# Antibody variants against a polymer-forming cytoskeletal protein

Our target is a polymer-forming cytoskeletal protein from Sphingomonadaceae, or possibly one domain of it: MKLAGTYDCSLQTPLGVKTGSLVVNPSADGESFTGTLSNEMMGTVEIAHGTIDGDMLICSLDVTQPMRMTVTCEVIVDGDMLSGFVKAGMFGEMPLTGRRVS

We start from this antibody Fv, with its heavy chain (HC) and light chain (LC) each numbered sequentially: VH: QVQLVQSGAEVKKPGASVKVSCKASGYIFTDFSINWMRQAPGQGLEWMGWIFPNPPETKYADKFQGRVTFTLDTSISTAYMELSRLRSDDTAVYYCARFDFEDDDPGDYWGQGTLVTVSS VL: DVVMTQSPLSLPVTLGQPASISCRSSQSFRGEELLLRLHWYLQKPGQSPQLLIYKLSERFSGVPDRFSGSGSGTDFTLKISRVEAEDVGVYYCMQDIMRRPTFGQGTKLEIK

Here is the predicted structure of the unmutated complex.
Amino acid sequence: MKLAGTYDCSLQTPLGVKTGSLVVNPSADGESFTGTLSNEMMGTVEIAHGTIDGDMLICSLDVTQPMRMTVTCEVIVDGDMLSGFVKAGMFGEMPLTGRRVS
Amino acid sequence: QVQLVQSGAEVKKPGASVKVSCKASGYIFTDFSINWMRQAPGQGLEWMGWIFPNPPETKYADKFQGRVTFTLDTSISTAYMELSRLRSDDTAVYYCARFDFEDDDPGDYWGQGTLVTVSS
Amino acid sequence: DVVMTQSPLSLPVTLGQPASISCRSSQSFRGEELLLRLHWYLQKPGQSPQLLIYKLSERFSGVPDRFSGSGSGTDFTLKISRVEAEDVGVYYCMQDIMRRPTFGQGTKLEIK
């Protein structure tokens, strides 16, 4: 419940700021999560095996749009605010911020 | 070809400060953090922190909080580490590095190291 | 901070024989994602550290297949199937969970 919700997110990329939606559904024991990551470019990507460590959310995703790549996401949630980084190979490190909207 | 080139060796007295530079080339400087490590003679590696260029953000290891400052000059793709109130146990080789463990472009790039000697 | 503890700290090995270096973390690397934050470095005499194994078990470019990494939970192992003269140096495990890396103390490998 503490980490659960939908977050409106902003990602700073080399191609500008991209916005999207992150849905977090924690497991019953609070050690893992499932969810989705969505934006207009890549559509909706499922998070099948996310990890929770305290207030941290950690996952890796295989995305196919705009190109096929694996991205990793490590964020901390503090109240309704989310912050961290997404890493995407040669595109480097991309700051991520977000706010819970539900 | 990613390359990190550091400034030369320094000899300092206790109580002084030192500023080590790390000039990056071969990649988009503002896309990656620069990490700083040090290694005292005969000792292991110790992480000091990182700086990310855009937006500017720093993280310092607790041991160095309050004594170390990281800065950047993005116009010349250069990172700086300044350590103040030097003590003899700050004698070490200081490294800058760019870590990248992603599958599609794994890379690990370290500067050549800068020996800082603190002696009276 | 996650503390990484290596053993042994000194490892004399006969040329051509296997070697094994252990690394133990102060916190469990739960789940697949955290295990991918464990890496191994080799620092040859007089050189900067160089990446050997990343993401638990992936060999970095140019690293011979006689090097392998594995582990789970708190226990991680680097194995060298046949030690060669060029393997001399200090080996470090390193974790980088949440961009806050820590290194083990190092294991000095020497040919006896």
């Amino acid at each position: 419940m503490k980490l659960a919700g939908t977050y409106d997110c902003s990602l700073q990329t080399p191609l500008g700021v991209k916005t999207g939606s992150l849905v977090v559904n924690p497991s019953a024991d609070g050690e893992s999560f499932t969810g989705t990551l969505s934006n207009e470019m890549m559509g909706t990507v499922e998070i099948a095996h996310g990890t929770i460590d305290g207030d941290m959310l950690i996952c890796s995703l295989d995305v196919t749009q705009p190109m096929r790549m694996t991205v990793t996401c490590e964020v901390i949630v503090d109240g309704d605010m989310l912050s961290g980084f997404v890493k995407a190979g040669m595109f480097g490190e991309m700051p991520l911020t977000g706010r819970r909207v539900s | 070809q990613v390359q990190l080139v550091q400034s030369g060796a320094e000899v300092k007295k206790p109580g002084a400060s030192v500023k080590v530079s790390c000039k990056a080339s071969g990649y988009i400087f503002t896309d990656f953090s620069i990490n700083w490590m040090r290694q005292a003679p005969g000792q292991g590696l110790e992480w000091m922190g990182w700086i990310f260029p855009n937006p500017p953000e720093t993280k310092y290891a607790d041991k160095f909080q309050g004594r170390v400052t990281f800065t950047l000059d993005t116009s010349i793709s250069t990172a700086y580490m300044e350590l103040s109130r030097l003590r003899s146990d700050d004698t070490a080789v200081y490294y800058c590095a760019r870590f990248d463990f992603e599958d599609d472009d794994p890379g690990d790039y370290w500067g050549q190291g800068t020996l800082v000697t603190v002696s009276s | 901070d996650v503390v990484m503890t290596q053993s042994p700290l000194s490892l004399p090995v006969t040329l051509g024989q296997p070697a094994s270096i252990s690394c133990r973390s102060s916190q469990s690397f739960r789940g697949e994602e955290l295990l991918l934050r464990l890496h191994w470095y080799l620092q040859k005499p007089g050189q900067s550290p160089q990446l050997l194994i990343y993401k638990l078990s992936e060999r970095f470019s140019g690293v011979p297949d006689r090097f392998s990494g594995s582990g789970s939970g708190t226990d991680f192992t680097l194995k060298i199937s046949r030690v060669e003269a060029e393997d001399v140096g200090v080996y470090y495990c390193m974790q980088d969970i949440m961009r806050r890396p820590t290194f083990g103390q190092g294991t000095k490998l020497e040919i006896k």

Nothing here is measured in a lab; every structure and every effect is a computer prediction.

## LC Arg37His

The LC Arg37His variant is predicted to bind far less tightly than the starting design, which remains our running best. LC Arg37, in CDR-L1, forms a salt bridge with target Glu74. Histidine yields no reliable pose, perhaps because its small, polar ring offers neither a dependable charge nor much hydrophobic surface.

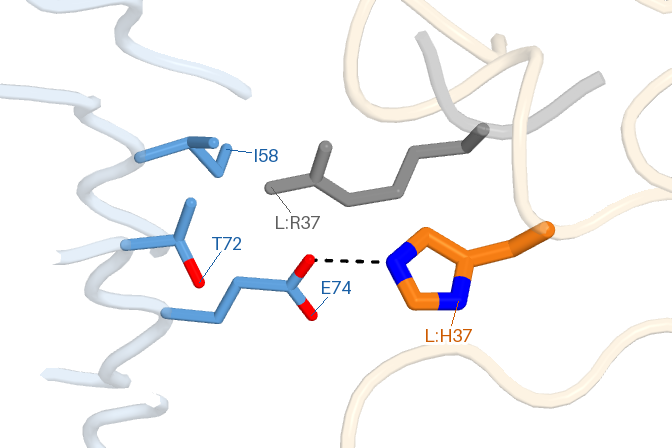
LC Arg37His, with the old side chain gray, the new one orange, and target Ile58, Thr72 and Glu74 blue. Throughout, dashed lines are the polar contacts of just the one model drawn; the text follows the consensus of the predictions, so the two can differ.

## HC Asp104Phe

Candidate HC Asp104Phe is modelled as strongly affinity-lowering. This CDR-H3 aspartate only grazes target Met69 and Gly89, and the variant cannot be placed with confidence, so the contacts don't explain the loss. A bulky ring might crowd the interface or reshape the loop.

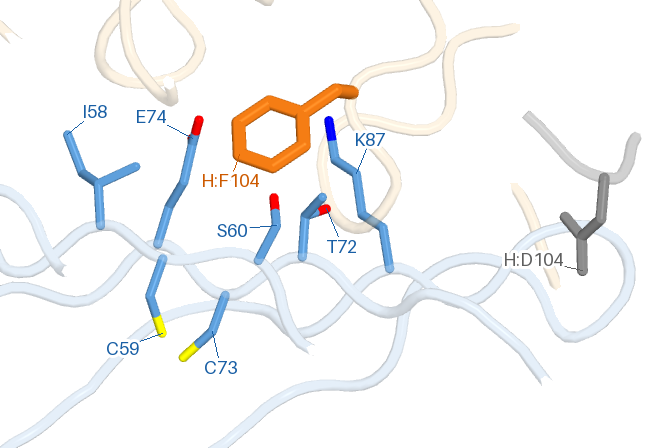
HC Asp104Phe, overlaid on the earlier pose near target Ile58, Thr72, Glu74 and Lys87.

## LC Met98Leu

The binder bearing LC Met98Leu is expected to engage the target much less tightly than the running best does. From CDR-L3, methionine nestles against target Met56, Glu74, Val75 and Ile76, with a backbone hydrogen bond to Glu74. Leucine is also hydrophobic, yet gives no convincing complex. I suspect this patch needs methionine's flexible, unbranched shape.

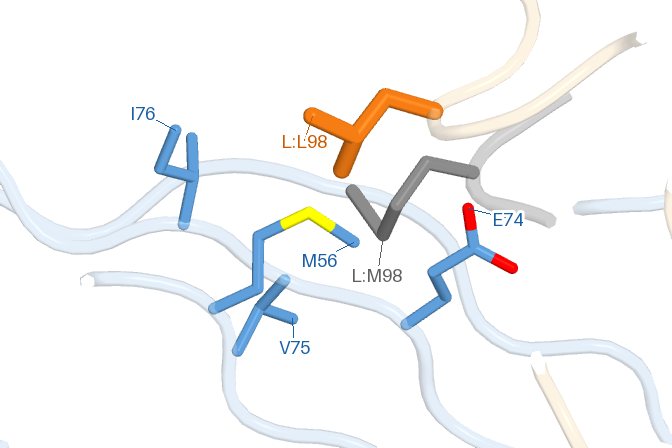
LC Met98Leu beside target Met56, Glu74, Val75 and Ile76.

## LC Arg30His/Arg99Leu

My prediction is that LC Arg30His/Arg99Leu greatly weakens binding. LC Arg30, in CDR-L1, forms salt bridges with target Glu31 and Asp53 and a hydrogen bond to the Ile52 backbone. LC Arg99, in CDR-L3, pairs with target Glu93 and leans on Phe85. The variant's pose is uncertain. Losing two positive charges opposite acidic residues plausibly hurts, but we can't divide the blame.

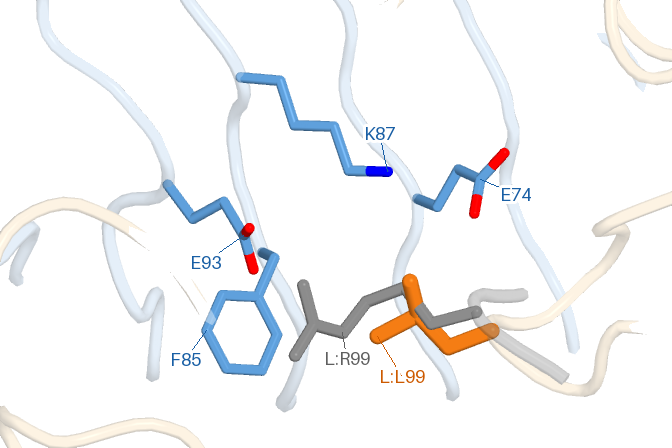
LC Arg99Leu, overlaid on the earlier pose near target Phe85, Lys87 and Glu93.

## HC Glu102Gln/LC Arg30Tyr

When you put HC Glu102Gln/LC Arg30Tyr into the binder, computed affinity falls sharply. HC Glu102, in CDR-H3, hydrogen-bonds to target Thr72 and touches Lys87 and Gly89. Glutamine could keep such a bond, whereas tyrosine cannot reproduce the salt bridges of LC Arg30. Without a trustworthy structure, though, either mutation could be responsible.

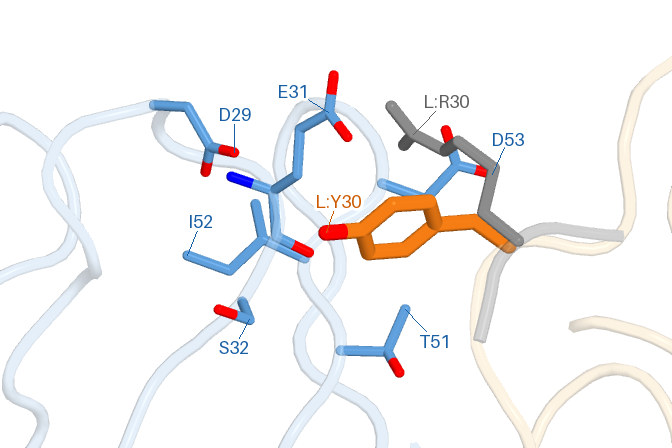
LC Arg30Tyr, overlaid on the earlier pose near target Glu31, Ile52 and Asp53.

## HC Ser33Gly/Asp105Thr

The predicted complex with HC Ser33Gly/Asp105Thr is far weaker than with the running best. HC Ser33, in CDR-H1, hydrogen-bonds to target Glu93 through both backbone and side chain, while HC Asp105, in CDR-H3, rests on target Met90. No clear binding mode emerges. Losing the serine hydroxyl may matter, although this pair doesn't isolate it.

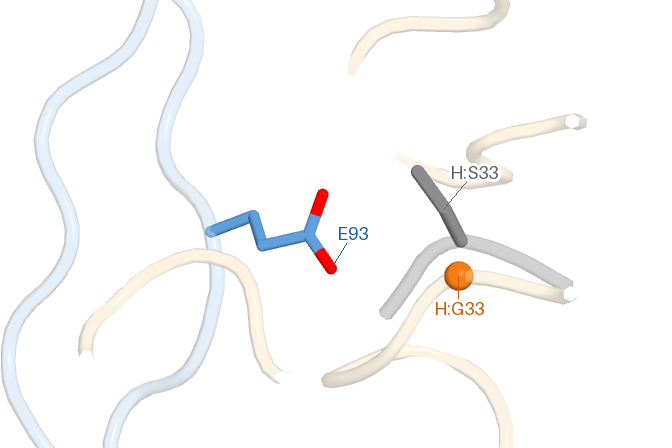
HC Ser33Gly, overlaid on the earlier pose beside target Glu93.

## HC Pro55Val/LC Glu33Met

Candidate HC Pro55Val/LC Glu33Met is computed to be severely affinity-lowering. The CDR-H2 proline sits against target Gln12 and Pro95. The CDR-L1 glutamate lies along target Thr51, Ile58, Cys59 and Ser60, hydrogen-bonding to that serine's backbone and side chain. The new contacts are unresolved, but valine might loosen its loop, and methionine gives up the carboxylate.

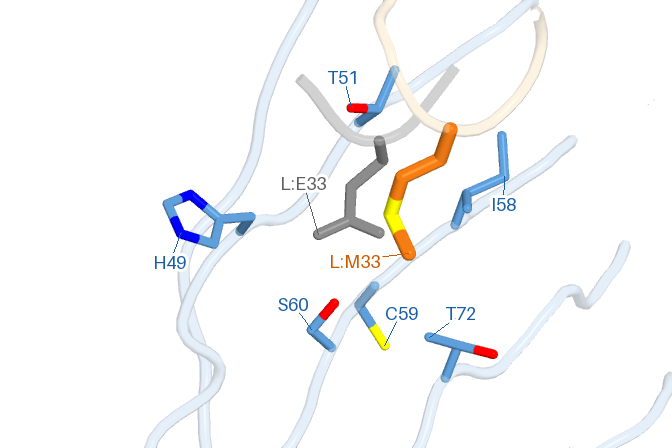
LC Glu33Met among target Thr51, Ile58, Cys59 and Ser60.

## HC Glu102Thr/LC Leu34Glu

With HC Glu102Thr/LC Leu34Glu, the modelled binder holds the target far more loosely. Threonine shortens the HC side chain that reaches target Thr72, and glutamate puts a charge where LC Leu34, in CDR-L1, covers target Thr51 and Ile58. Burying that charge could be costly, though two mutations and no dependable pose leave the cause open.

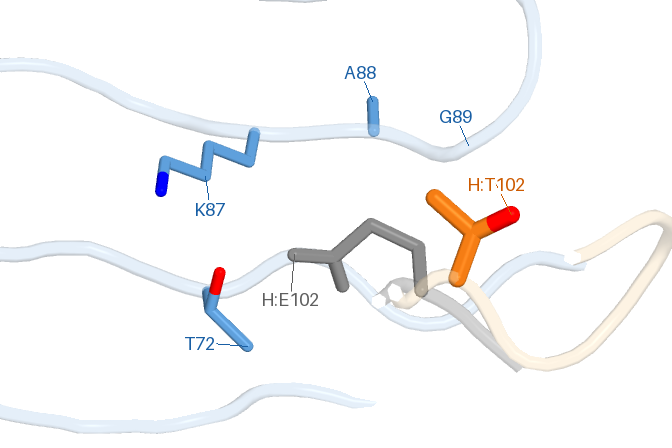
HC Glu102Thr, overlaid on the earlier pose near target Thr72, Lys87 and Gly89.

## LC Leu34Ile

I expect LC Leu34Ile to weaken binding a great deal. Isoleucine keeps leucine's size and hydrophobicity but branches closer to the backbone, and the complex becomes uncertain. The fit against target Thr51 and Ile58 seems to depend on shape.

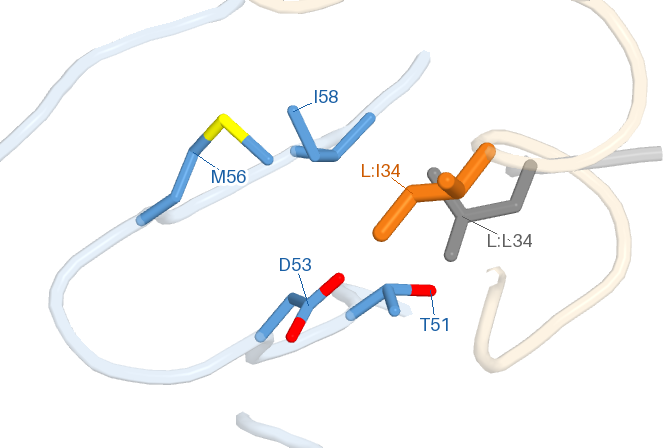
LC Leu34Ile beside target Thr51, Asp53, Met56 and Ile58.

## LC Arg99Gly

Put in LC Arg99Gly, and predicted affinity drops steeply. Glycine has no side chain to pair with target Glu93 or cover Phe85, and it may make CDR-L3 floppier. Any of these could explain why we get no credible pose.

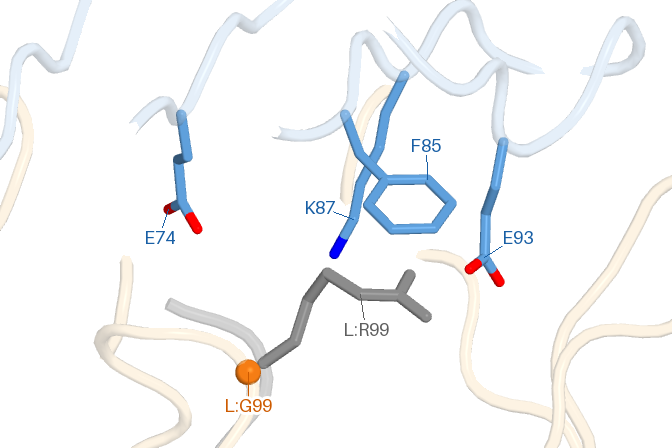
LC Arg99Gly, overlaid on the earlier pose near target Phe85, Lys87 and Glu93.

## LC Arg37Phe

The LC Arg37Phe variant is predicted to bind more tightly than the running best. The salt bridge to target Glu74 goes, and the ring instead lies against Ile58, Thr72 and Glu74. So the charge appears dispensable when hydrophobic packing replaces it, something the more polar histidine presumably does poorly.

Elsewhere, HC Phe32 gains contact with target Glu93 and HC Asp103 with Gly89, which HC Glu102 releases. LC Glu33 shifts from target Ile58 and Cys59 toward His49. We carry this candidate forward as the running best.

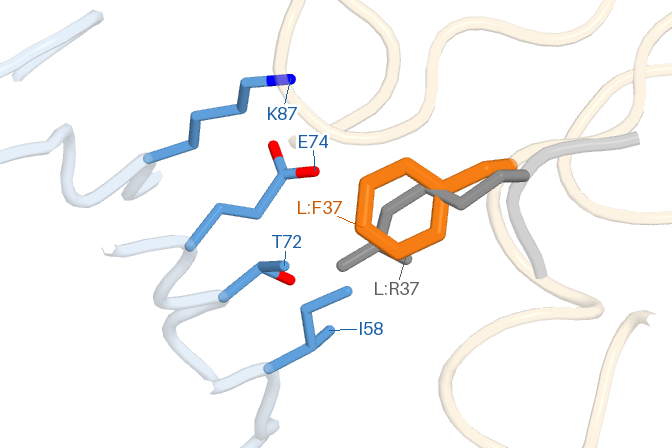
LC Arg37Phe beside target Ile58, Thr72, Glu74 and Lys87.

## LC Leu34Ile, with LC Phe37 in place

On this background, LC Leu34Ile is again modelled as strongly affinity-lowering. Leucine still meets target Thr51 and Ile58, and isoleucine again leaves the pose in doubt. The apparent shape preference survives the nearby change.

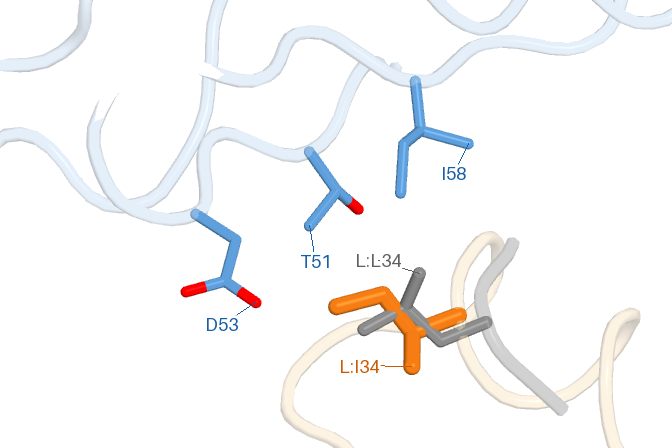
LC Leu34Ile beside target Thr51, Asp53 and Ile58.

## LC Glu33Leu/Arg99Gly

The binder bearing LC Glu33Leu/Arg99Gly is expected to engage much less tightly than the running best. LC Glu33 now hydrogen-bonds to target His49 and Thr51, which a leucine side chain cannot do, while LC Arg99 contacts target Phe85, Lys87 and Glu93. We have no reliable new structure, and since LC Arg99Gly alone hurts the starting design, it could account for the loss.

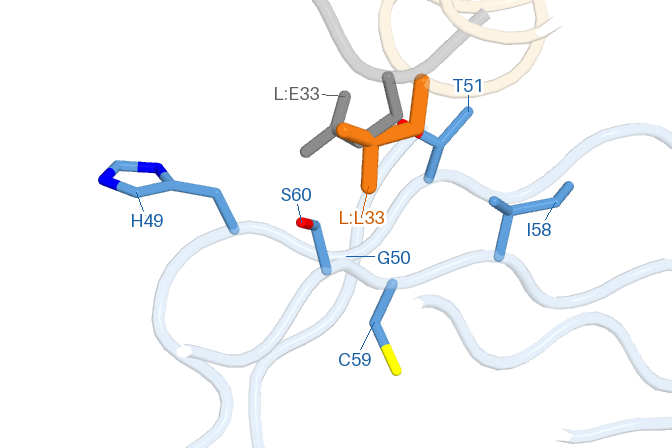
LC Glu33Leu among target His49, Gly50, Thr51 and Ile58.

## HC Ser33Ile

The prediction for HC Ser33Ile is that binding weakens drastically. Serine's hydrogen bonds to target Glu93 give way to an ill-defined complex. Isoleucine, like glycine earlier, lacks the hydroxyl, which suggests that this carboxylate prefers a small hydrogen-bond donor.

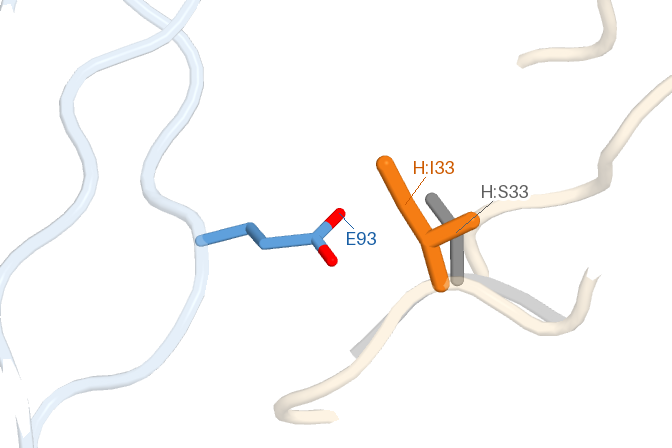
HC Ser33Ile, overlaid on the earlier pose beside target Glu93.

## HC Glu102Val

When you introduce HC Glu102Val, computed affinity rises. Glutamate hydrogen-bonds to target Thr72 and touches Lys87; valine instead settles against Gly89. A compact nonpolar group may be cheaper to bury here than a carboxylate.

Meanwhile, LC Arg30 adds packing against target Glu31, and LC Glu33 against Thr51 and Ile58. HC Phe32 leaves target Glu93, HC Asp103 leaves Gly89, and LC Asp96 loses a salt bridge to Lys87. The valine joins LC Phe37 in the running best.

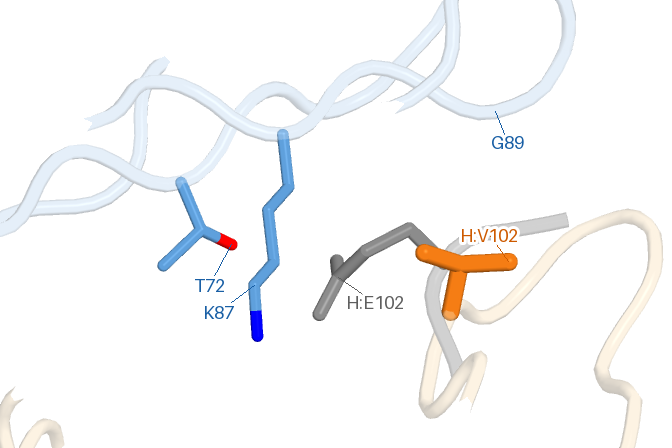
HC Glu102Val beside target Thr72, Lys87 and Gly89.

## HC Asp31Tyr/Asp103Gly

The modelled complex with HC Asp31Tyr/Asp103Gly is tighter than with the running best. In CDR-H1, tyrosine keeps the backbone-to-backbone hydrogen bond with target Glu93 and adds contacts with Pro14 and Phe91, natural partners for an aromatic ring. HC Asp103 only brushes target Thr70, and glycine makes no lasting contact, though it may let CDR-H3 relax.

HC Phe32, Asp100 and Val102 pick up target Glu93, Gly89 and Lys87, respectively. LC Arg30 loses its packing with target Glu31 and its bond to Ile52, and LC Glu33 its packing with Thr51. We keep both mutations, without knowing each one's share.

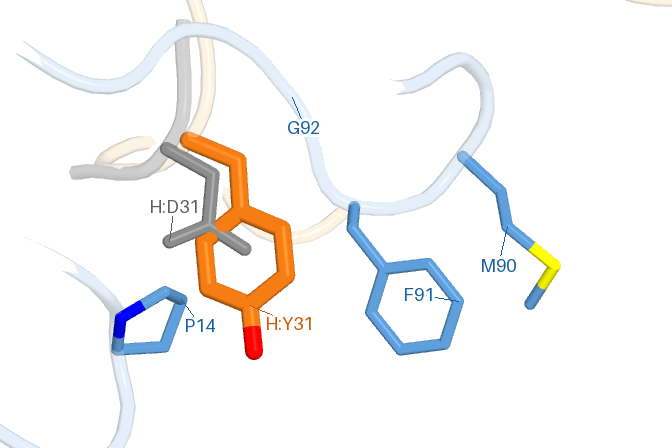
HC Asp31Tyr beside target Pro14, Met90, Phe91 and Gly92.

## What this target wants from a binder

The best design combines HC Asp31Tyr/Glu102Val/Asp103Gly with LC Arg37Phe and is predicted to bind far better than the start: VH: QVQLVQSGAEVKKPGASVKVSCKASGYIFTYFSINWMRQAPGQGLEWMGWIFPNPPETKYADKFQGRVTFTLDTSISTAYMELSRLRSDDTAVYYCARFDFVGDDPGDYWGQGTLVTVSS VL: DVVMTQSPLSLPVTLGQPASISCRSSQSFRGEELLLFLHWYLQKPGQSPQLLIYKLSERFSGVPDRFSGSGSGTDFTLKISRVEAEDVGVYYCMQDIMRRPTFGQGTKLEIK

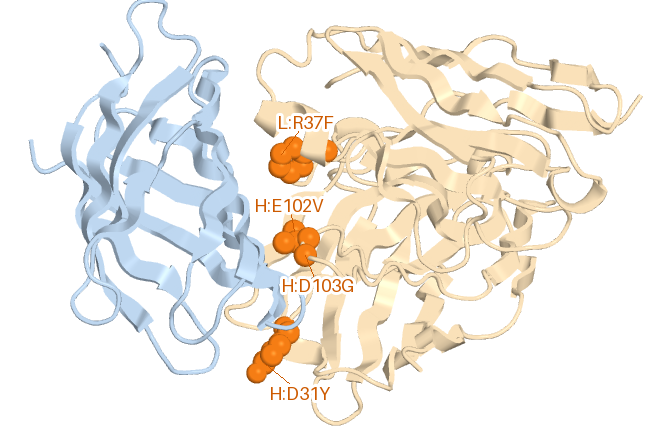
The whole final complex, with the target pale blue, the binder pale orange, and side chains that differ from the start as orange spheres.

The predictions favor a polar grip on target Glu93, using the HC Tyr31 backbone, a small hydroxyl at HC 33 and a long positive side chain at LC 99. Aromatic rings surround it: HC Tyr31 on target Pro14 and Phe91, HC Phe32 on Met90 and Gly92, and HC Trp50 and Phe52 on Phe85.

Across the other strands, they favor closely fitted nonpolar groups: methionine at LC 98, leucine at LC 34, phenylalanine at LC 37 and valine at HC 102. LC Glu33 adds hydrogen bonds to target His49 and Thr51.

They disfavor histidine at LC 37, glycine at LC 99, isoleucine at HC 33 and phenylalanine at HC 104. They also warn against seemingly conservative swaps at LC 34 and LC 98, where hydrophobicity apparently helps only if the shape fits.